# Designing a minibinder against a Thalassospira cytochrome c domain protein

Let's begin with an arginine. It sits in a helix of our target, a cytochrome c domain-containing protein from Thalassospira, and offers a partner both a positive charge and a long, greasy stalk. Facing it is a minibinder of 72 residues.

Here is the target: MSQHRSRMDIMKHCFALLGLCVLTSLATGSTALAQGQVDADPVAGISLPQTDVVRGKALFAARGCVVCHSVNNVGGNSGPSLDASNLDQSRNPFDFFARMWRGADQMLHLQSADLGYQIDFDGQDLADIYAFVQNAEAQEGFTEDDLTDRIREIIDNGPSVGRN

And here is the starting binder: MDEYAAKALYQDSQQMLSAYQNGADAKAVKKGLKEVDKILKEVKGDKKYYKKIKSVRKQLKKLLKEIEKNQQ

A model of the two together, with the target as the first chain:
Amino acid sequence: MSQHRSRMDIMKHCFALLGLCVLTSLATGSTALAQGQVDADPVAGISLPQTDVVRGKALFAARGCVVCHSVNNVGGNSGPSLDASNLDQSRNPFDFFARMWRGADQMLHLQSADLGYQIDFDGQDLADIYAFVQNAEAQEGFTEDDLTDRIREIIDNGPSVGRN
Amino acid sequence: MDEYAAKALYQDSQQMLSAYQNGADAKAVKKGLKEVDKILKEVKGDKKYYKKIKSVRKQLKKLLKEIEKNQQ
């Protein structure tokens, strides 16, 4: 839907067409209208993941993000809270990931010490986790019941050990 | 446990193995093995990923033996 090679062709043919038709205003309409923006055209060759906030919530708890990052006072506090109300208004996920990159030395160190592993994200994981982290409505349902026994034990006994 | 979480924990256990193969002492690998045992309890209801994570545990045990042999 992005390229309009036909735009050039259509402009020339539209002289013949538009003359009559009115523009067929239908011809292109709905989509352009519905979505907006063309341009929204994707950059050629790049695939952007669709998000799944339910998966992101599950990963946030099970992979141990919550061991260091609290949401609504659920979780540890060795890293900053990730309440959606506190996130950057830009809503740019790449800025969020850049912050993770800048803090990566400490995050990876704490992951190894407290989780026993470093979380092996792929792009879909990051998209889904970001979808949860930026979504205040989804976070309203995040409670202690989302934590497994393993994760809760680590929070209770591990993430604060270095601060005692 | 959700299949999403079980798959993700398998990926994380694979990362643990890879990181330890690049340089870890026996104490670190022993700690990682204890965490993998706890992960296996969580994912026990997902037969596919339970089996895959058990395979990672086996490789971690082999690595620990290799590290301990080289320290003698």

Every structure and every verdict on binding comes from computational prediction, and nothing is measured.

Our arginine is target R150, met by K38, I39 and E42 on the binder's second helix. The binder's first helix runs past target R55 and R63 and along a target loop containing Y117, Q118 and D120. Each mutant is built from, and compared with, the best design so far, which we'll call the working design. Substitutions always refer to the binder.

## E42→K

E42→K gives a far poorer predicted binder. The glutamate forms a salt bridge with target R150 and a hydrogen bond with target T148, whereas the lysine mutant cannot be placed reliably. A long, positive side chain beside that arginine is the likely trouble.

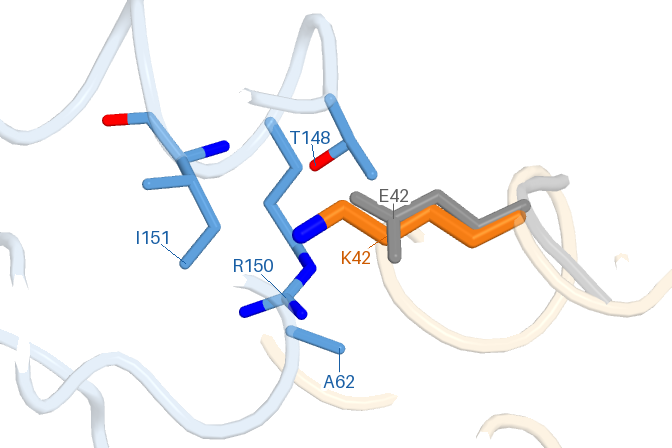
E42→K overlaid on the earlier pose near target T148 and R150, with the old side chain gray, the new one orange and target residues blue. Only one of the repeated predictions is pictured each time, with dashes for its possible hydrogen bonds; the discussion ignores those that don't recur across predictions.

## L9→E and Q15→N

With L9→E and Q15→N, we have a much poorer predicted binder. In the first helix, L9 only grazes the target, while Q15 hydrogen-bonds to the backbone of target Q118. The mutant's position is uncertain. Asparagine may fall short of that backbone, or the new charge may be unwelcome.

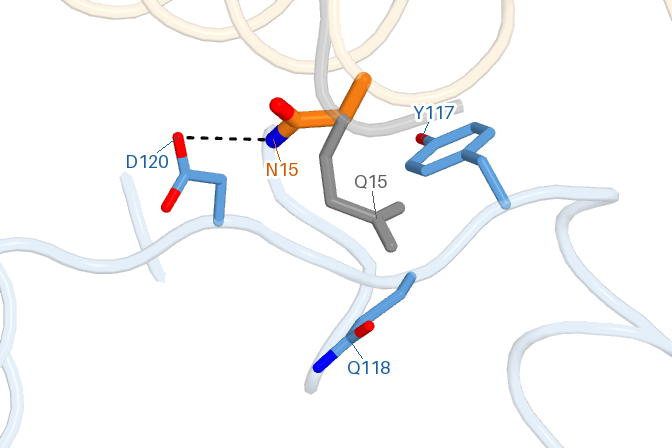
Q15→N beside target Y117, Q118 and D120.

## D12→M and K31→Y

D12→M with K31→Y is a far poorer predicted binder. Binder D12 pairs with target R63 and hydrogen-bonds to the backbone of target D120; binder K31 bonds to the backbone of target A113. No dependable complex emerges. Methionine is ill suited to aspartate's polar job, though the tyrosine may share the blame.

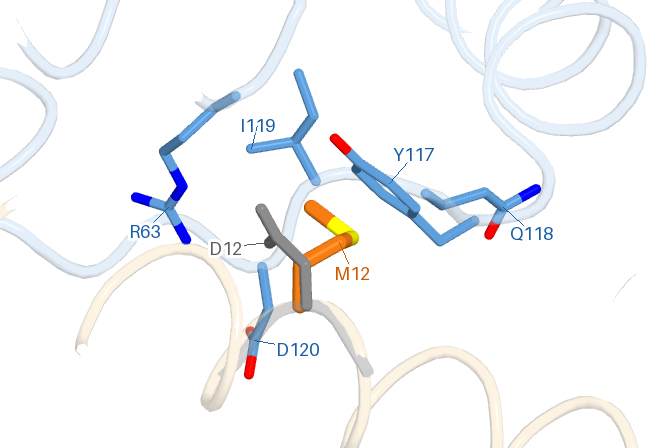
D12→M overlaid on the earlier pose, among target R63, Y117 and D120.

## E42→D

Shortening the acid, E42→D, makes a better predicted binder. The salt bridge to target R150 goes, but aspartate keeps the hydrogen bond to target T148 and adds bonds to the backbone of target D149 and R150. A short carboxylate seems to fit this backbone well enough to offset the like charge of target D149. Elsewhere, binder Y4 gains a hydrogen bond to target D52. D42 joins the working design.

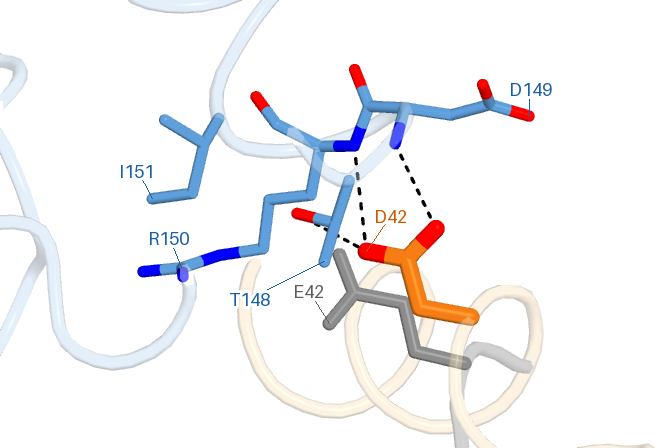
E42→D beside target T148, D149 and R150.

## D2→M

The D2→M mutant is a much poorer predicted binder. D2, in the binder's opening loop, just brushes target A58, and methionine finds no lasting partner. Other contacts disappear, including the salt bridge from binder K38 to target E153, but the local contacts don't explain so large a drop.

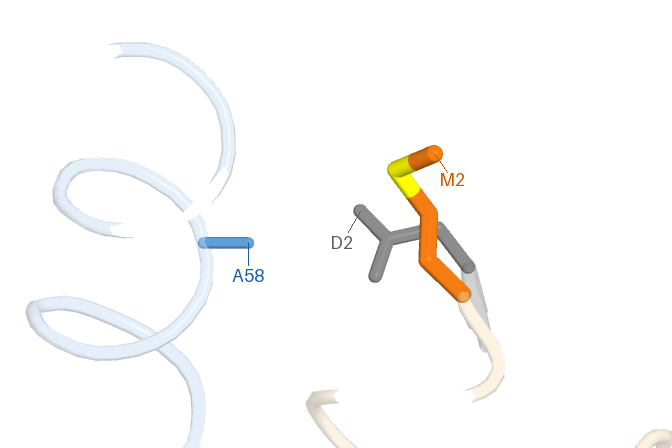
D2→M near target A58.

## Y4→H and D12→E

Next come Y4→H and D12→E, and the result is a far poorer predicted binder. Binder Y4 lies against target R55 and bonds to target D52, while binder D12 links target R63 to the D120 backbone. The mutant has no trustworthy placement. Glutamate keeps the charge, so perhaps its length is the problem, or perhaps the smaller ring at position 4 is.

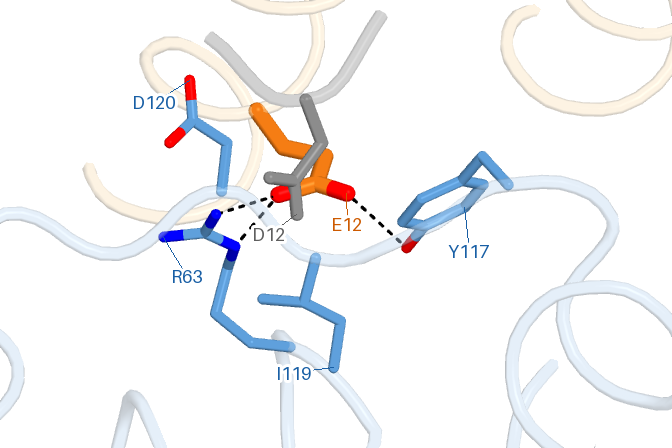
D12→E among target R63, Y117, I119 and D120.

## K38→E

Reversing a charge with K38→E yields a far poorer predicted binder. Both side chains rest against target R150, but lysine forms a salt bridge with target E153, where glutamate brings acid up to acid. That repulsion plausibly unsettles the neighbourhood, since binder D42 also loses its bond to the target D149 backbone.

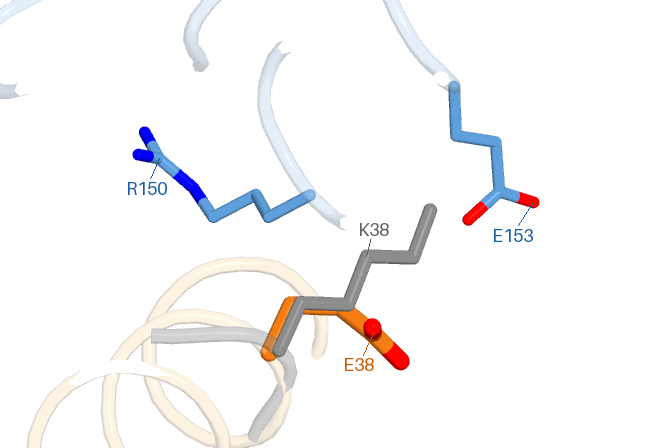
K38→E beside target R150 and E153.

## Q15→E and E35→Q

Q15→E together with E35→Q is a poorer predicted binder. Position 15 still touches target D120, but now with a like charge. In the second helix, position 35 trades a salt bridge with target R150 for a hydrogen bond and loses touch with target L115. Binder D42's backbone bonds go too. Either change in charge could be responsible.

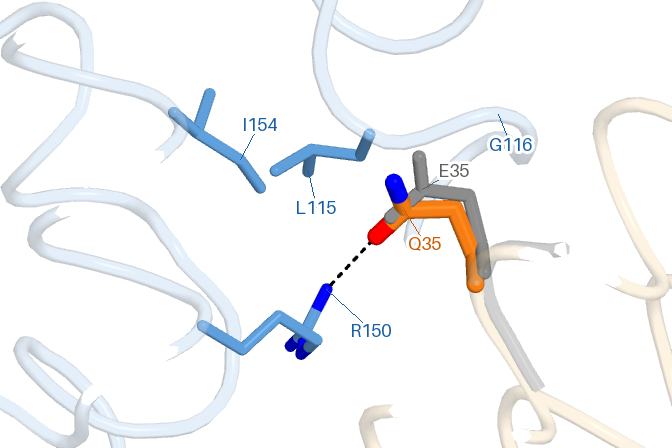
E35→Q near target L115 and R150.

## D2→E and K31→E

From D2→E and K31→E we get a better predicted binder. E2 has no persistent target contact. Position 31 gives up its bond to the target A113 backbone and skims target S160, V161 and R163. Along the first helix, some contacts fade while others appear, including binder M16 against target G116. An acid near target R163 may help, but these light contacts hardly settle the matter. Both substitutions enter the working design.

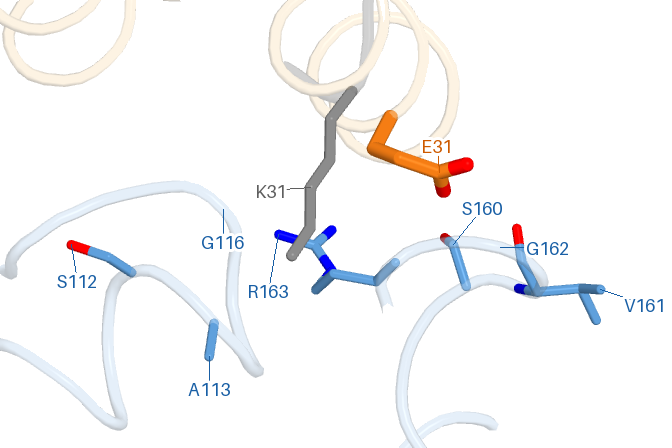
K31→E near target A113, S160, V161 and R163.

## A8→N and D12→S

A8→N plus D12→S leaves us with a much poorer predicted binder. Both original residues meet target R63, the alanine by close contact and the aspartate by a salt bridge. The mutant's docking is unresolved. Asparagine may crowd the arginine, or serine may be too short to span it and the neighbouring loop.

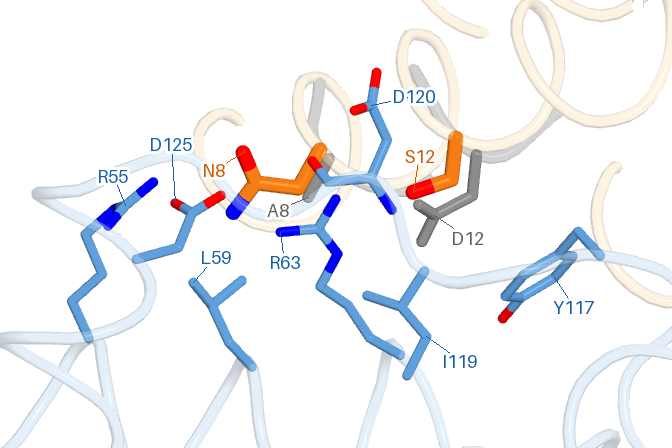
D12→S and A8→N overlaid on the earlier pose, around target R63, Y117 and D120.

## Y4→R and M16→I

The mutant carrying Y4→R and M16→I is a far poorer predicted binder. Binder Y4 leans on target R55 and A58, and binder M16 on target G116 and Y117. We get no reliable arrangement after the swap. Arginine could repel target R55, and branched isoleucine may lack methionine's flexible reach.

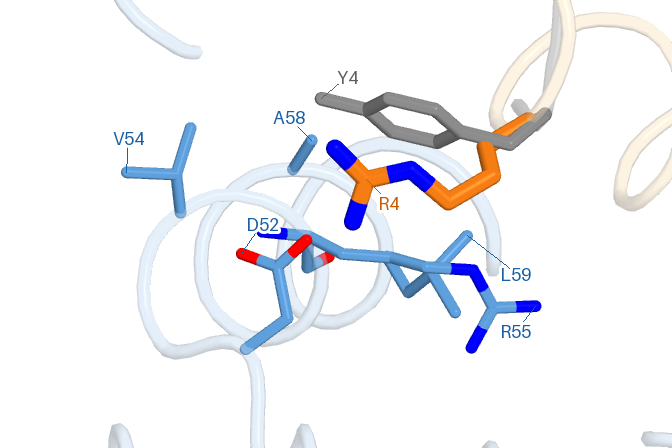
Y4→R overlaid on the earlier pose, near target D52, R55 and A58.

## D12→N and A28→Q

Now take D12→N with A28→Q: this is a better predicted binder. Position 12 loses its salt bridge and its bond to the target D120 backbone, but asparagine hydrogen-bonds to target R63, Y117 and the backbone of A62. An amide can donate as well as accept, which may suit this mixed set of partners. Position 28 stays clear of the target, so N12 is the likelier cause, though it isn't tested alone. The working design takes both.

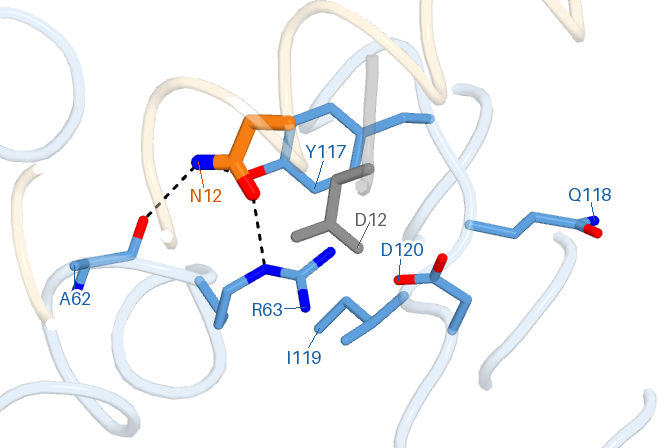
D12→N among target A62, R63, Y117 and D120.

## Q15→R and I39→Q

Combining Q15→R and I39→Q produces a far poorer predicted binder. Binder Q15 nestles between target Y117 and D120 while bonding to the Q118 backbone, and binder I39 lies against target R150. The mutant finds no convincing fit. Arginine may be too bulky for that loop, though the loss of isoleucine could also matter.

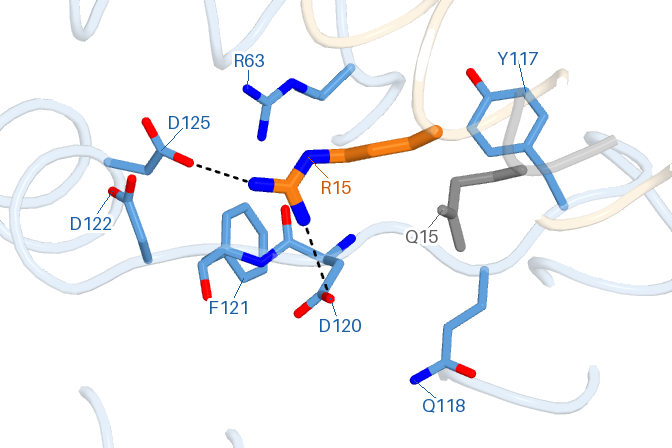
Q15→R beside target Y117, Q118 and D120.

## A5→D and D42→N

A5→D with D42→N is a much poorer predicted binder. Binder A5 scarcely reaches target A62, while binder D42 holds the backbone of target D149 and R150. The complex becomes uncertain. A neutral amide may grip that backbone less well than a carboxylate, or the new acid at position 5 may lack room.

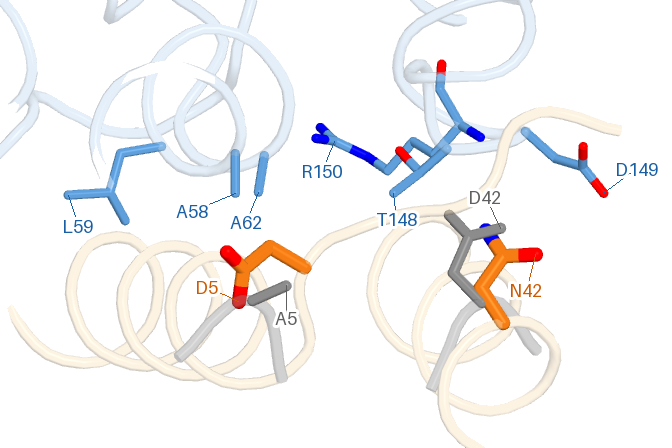
D42→N and A5→D overlaid on the earlier pose, with target A62, T148, D149 and R150.

## A8→V and Q15→V

Introducing valines, A8→V and Q15→V, gives a far poorer predicted binder, with no settled position. Binder A8 sits close against target R63, where a branch may not fit, and valine cannot make binder Q15's side-chain bond to the target Q118 backbone. Valine also favors helices less than either original residue.

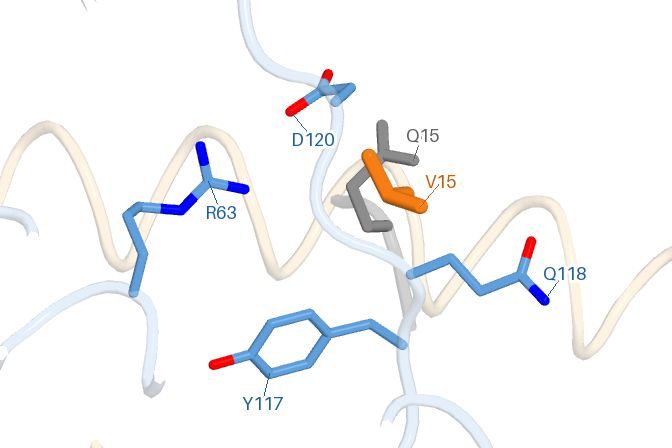
Q15→V overlaid on the earlier pose, near target Y117, Q118 and D120.

## K27→H and D42→Y

With K27→H and D42→Y, the design is a far poorer predicted binder, and its placement is unreliable. Binder K27 has no regular target partner, so suspicion falls on position 42. A large ring probably cannot tuck against target T148 and the D149 and R150 backbone as aspartate does.

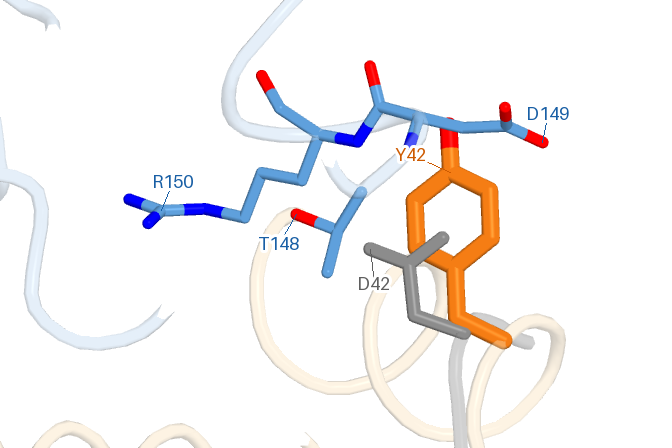
D42→Y overlaid on the earlier pose, beside target T148, D149 and R150.

## E31→H and I39→E

E31→H and I39→E make a comparable predicted binder. Histidine drops position 31's faint contacts with target S160 and V161. Glutamate at 39 still lies along target R150 and adds a salt bridge to it, and binder Y4 shifts from target A58 toward D52 and V54. Gains and losses may cancel, or both positions may be tolerant. The working design stays as it is.

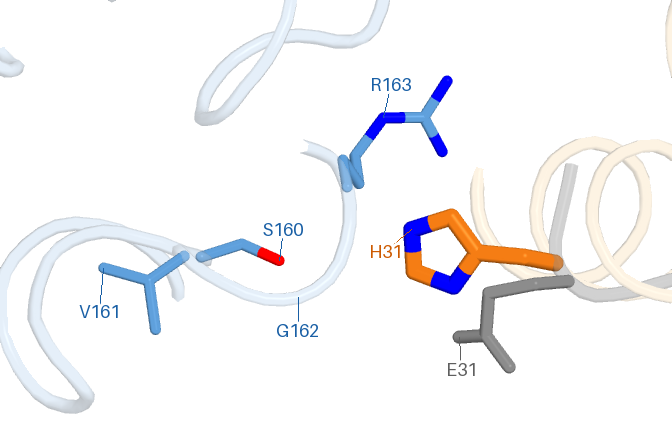
E31→H near target S160, V161 and R163.

## Q11→S and Q15→E

The pair Q11→S and Q15→E is a much poorer predicted binder. Binder Q11 only skirts target R63, whereas binder Q15 bonds to the target Q118 backbone next to D120. The mutant cannot be positioned with confidence. The like-charge clash we saw earlier between E15 and target D120 is a reasonable suspect, though again it has a companion substitution.

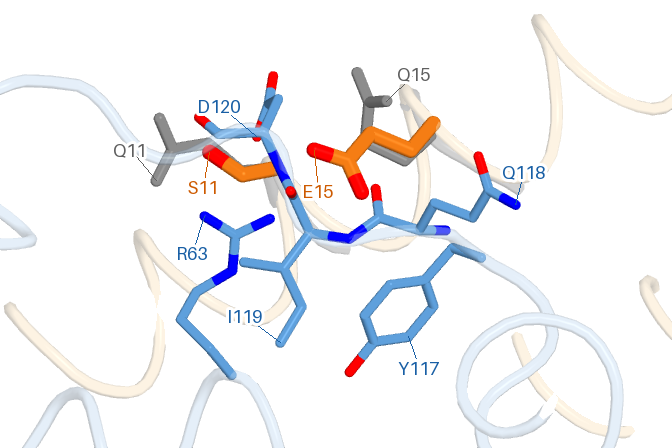
Q15→E and Q11→S overlaid on the earlier pose, near target R63, Q118 and D120.

## The resulting design

The best design overall carries D2→E, D12→N, A28→Q, K31→E and E42→D. It is a far better predicted binder than the start, and its interface is modelled with confidence.

Its sequence is: MEEYAAKALYQNSQQMLSAYQNGADAKQVKEGLKEVDKILKDVKGDKKYYKKIKSVRKQLKKLLKEIEKNQQ

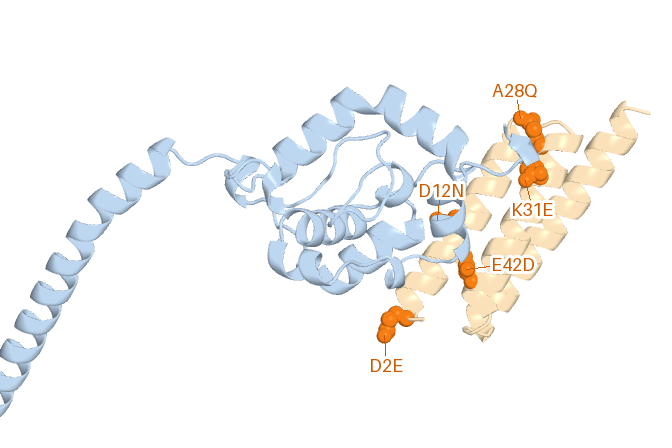
The whole final complex, with the target pale blue, the binder pale orange and side chains that differ from the start as orange spheres.

## What this target wants

So, back to our arginine. Around target R150, the predictions favor an acid at binder position 35, a side chain at 39 that can lie along its stalk, and lysine at 38 to pair with target E153. At 42 they favor aspartate, whose short reach suits the target backbone. The clearest things to avoid here, each tested alone, are lysine at 42 and glutamate at 38.

On the first helix, the predictions favor asparagine at binder position 12, linking target A62, R63 and Y117, and neutral glutamine at 15, reaching the target Q118 backbone beside acidic D120. Around them, keep binder Y4 against target R55, the small A8 against target R63, and M16 against target Y117. Every mutant that alters 4, 8, 15 or 16 is a poorer predicted binder, although paired substitutions leave individual blame uncertain. Even peripheral position 2 deserves care, since the predictions favor an acid there over methionine.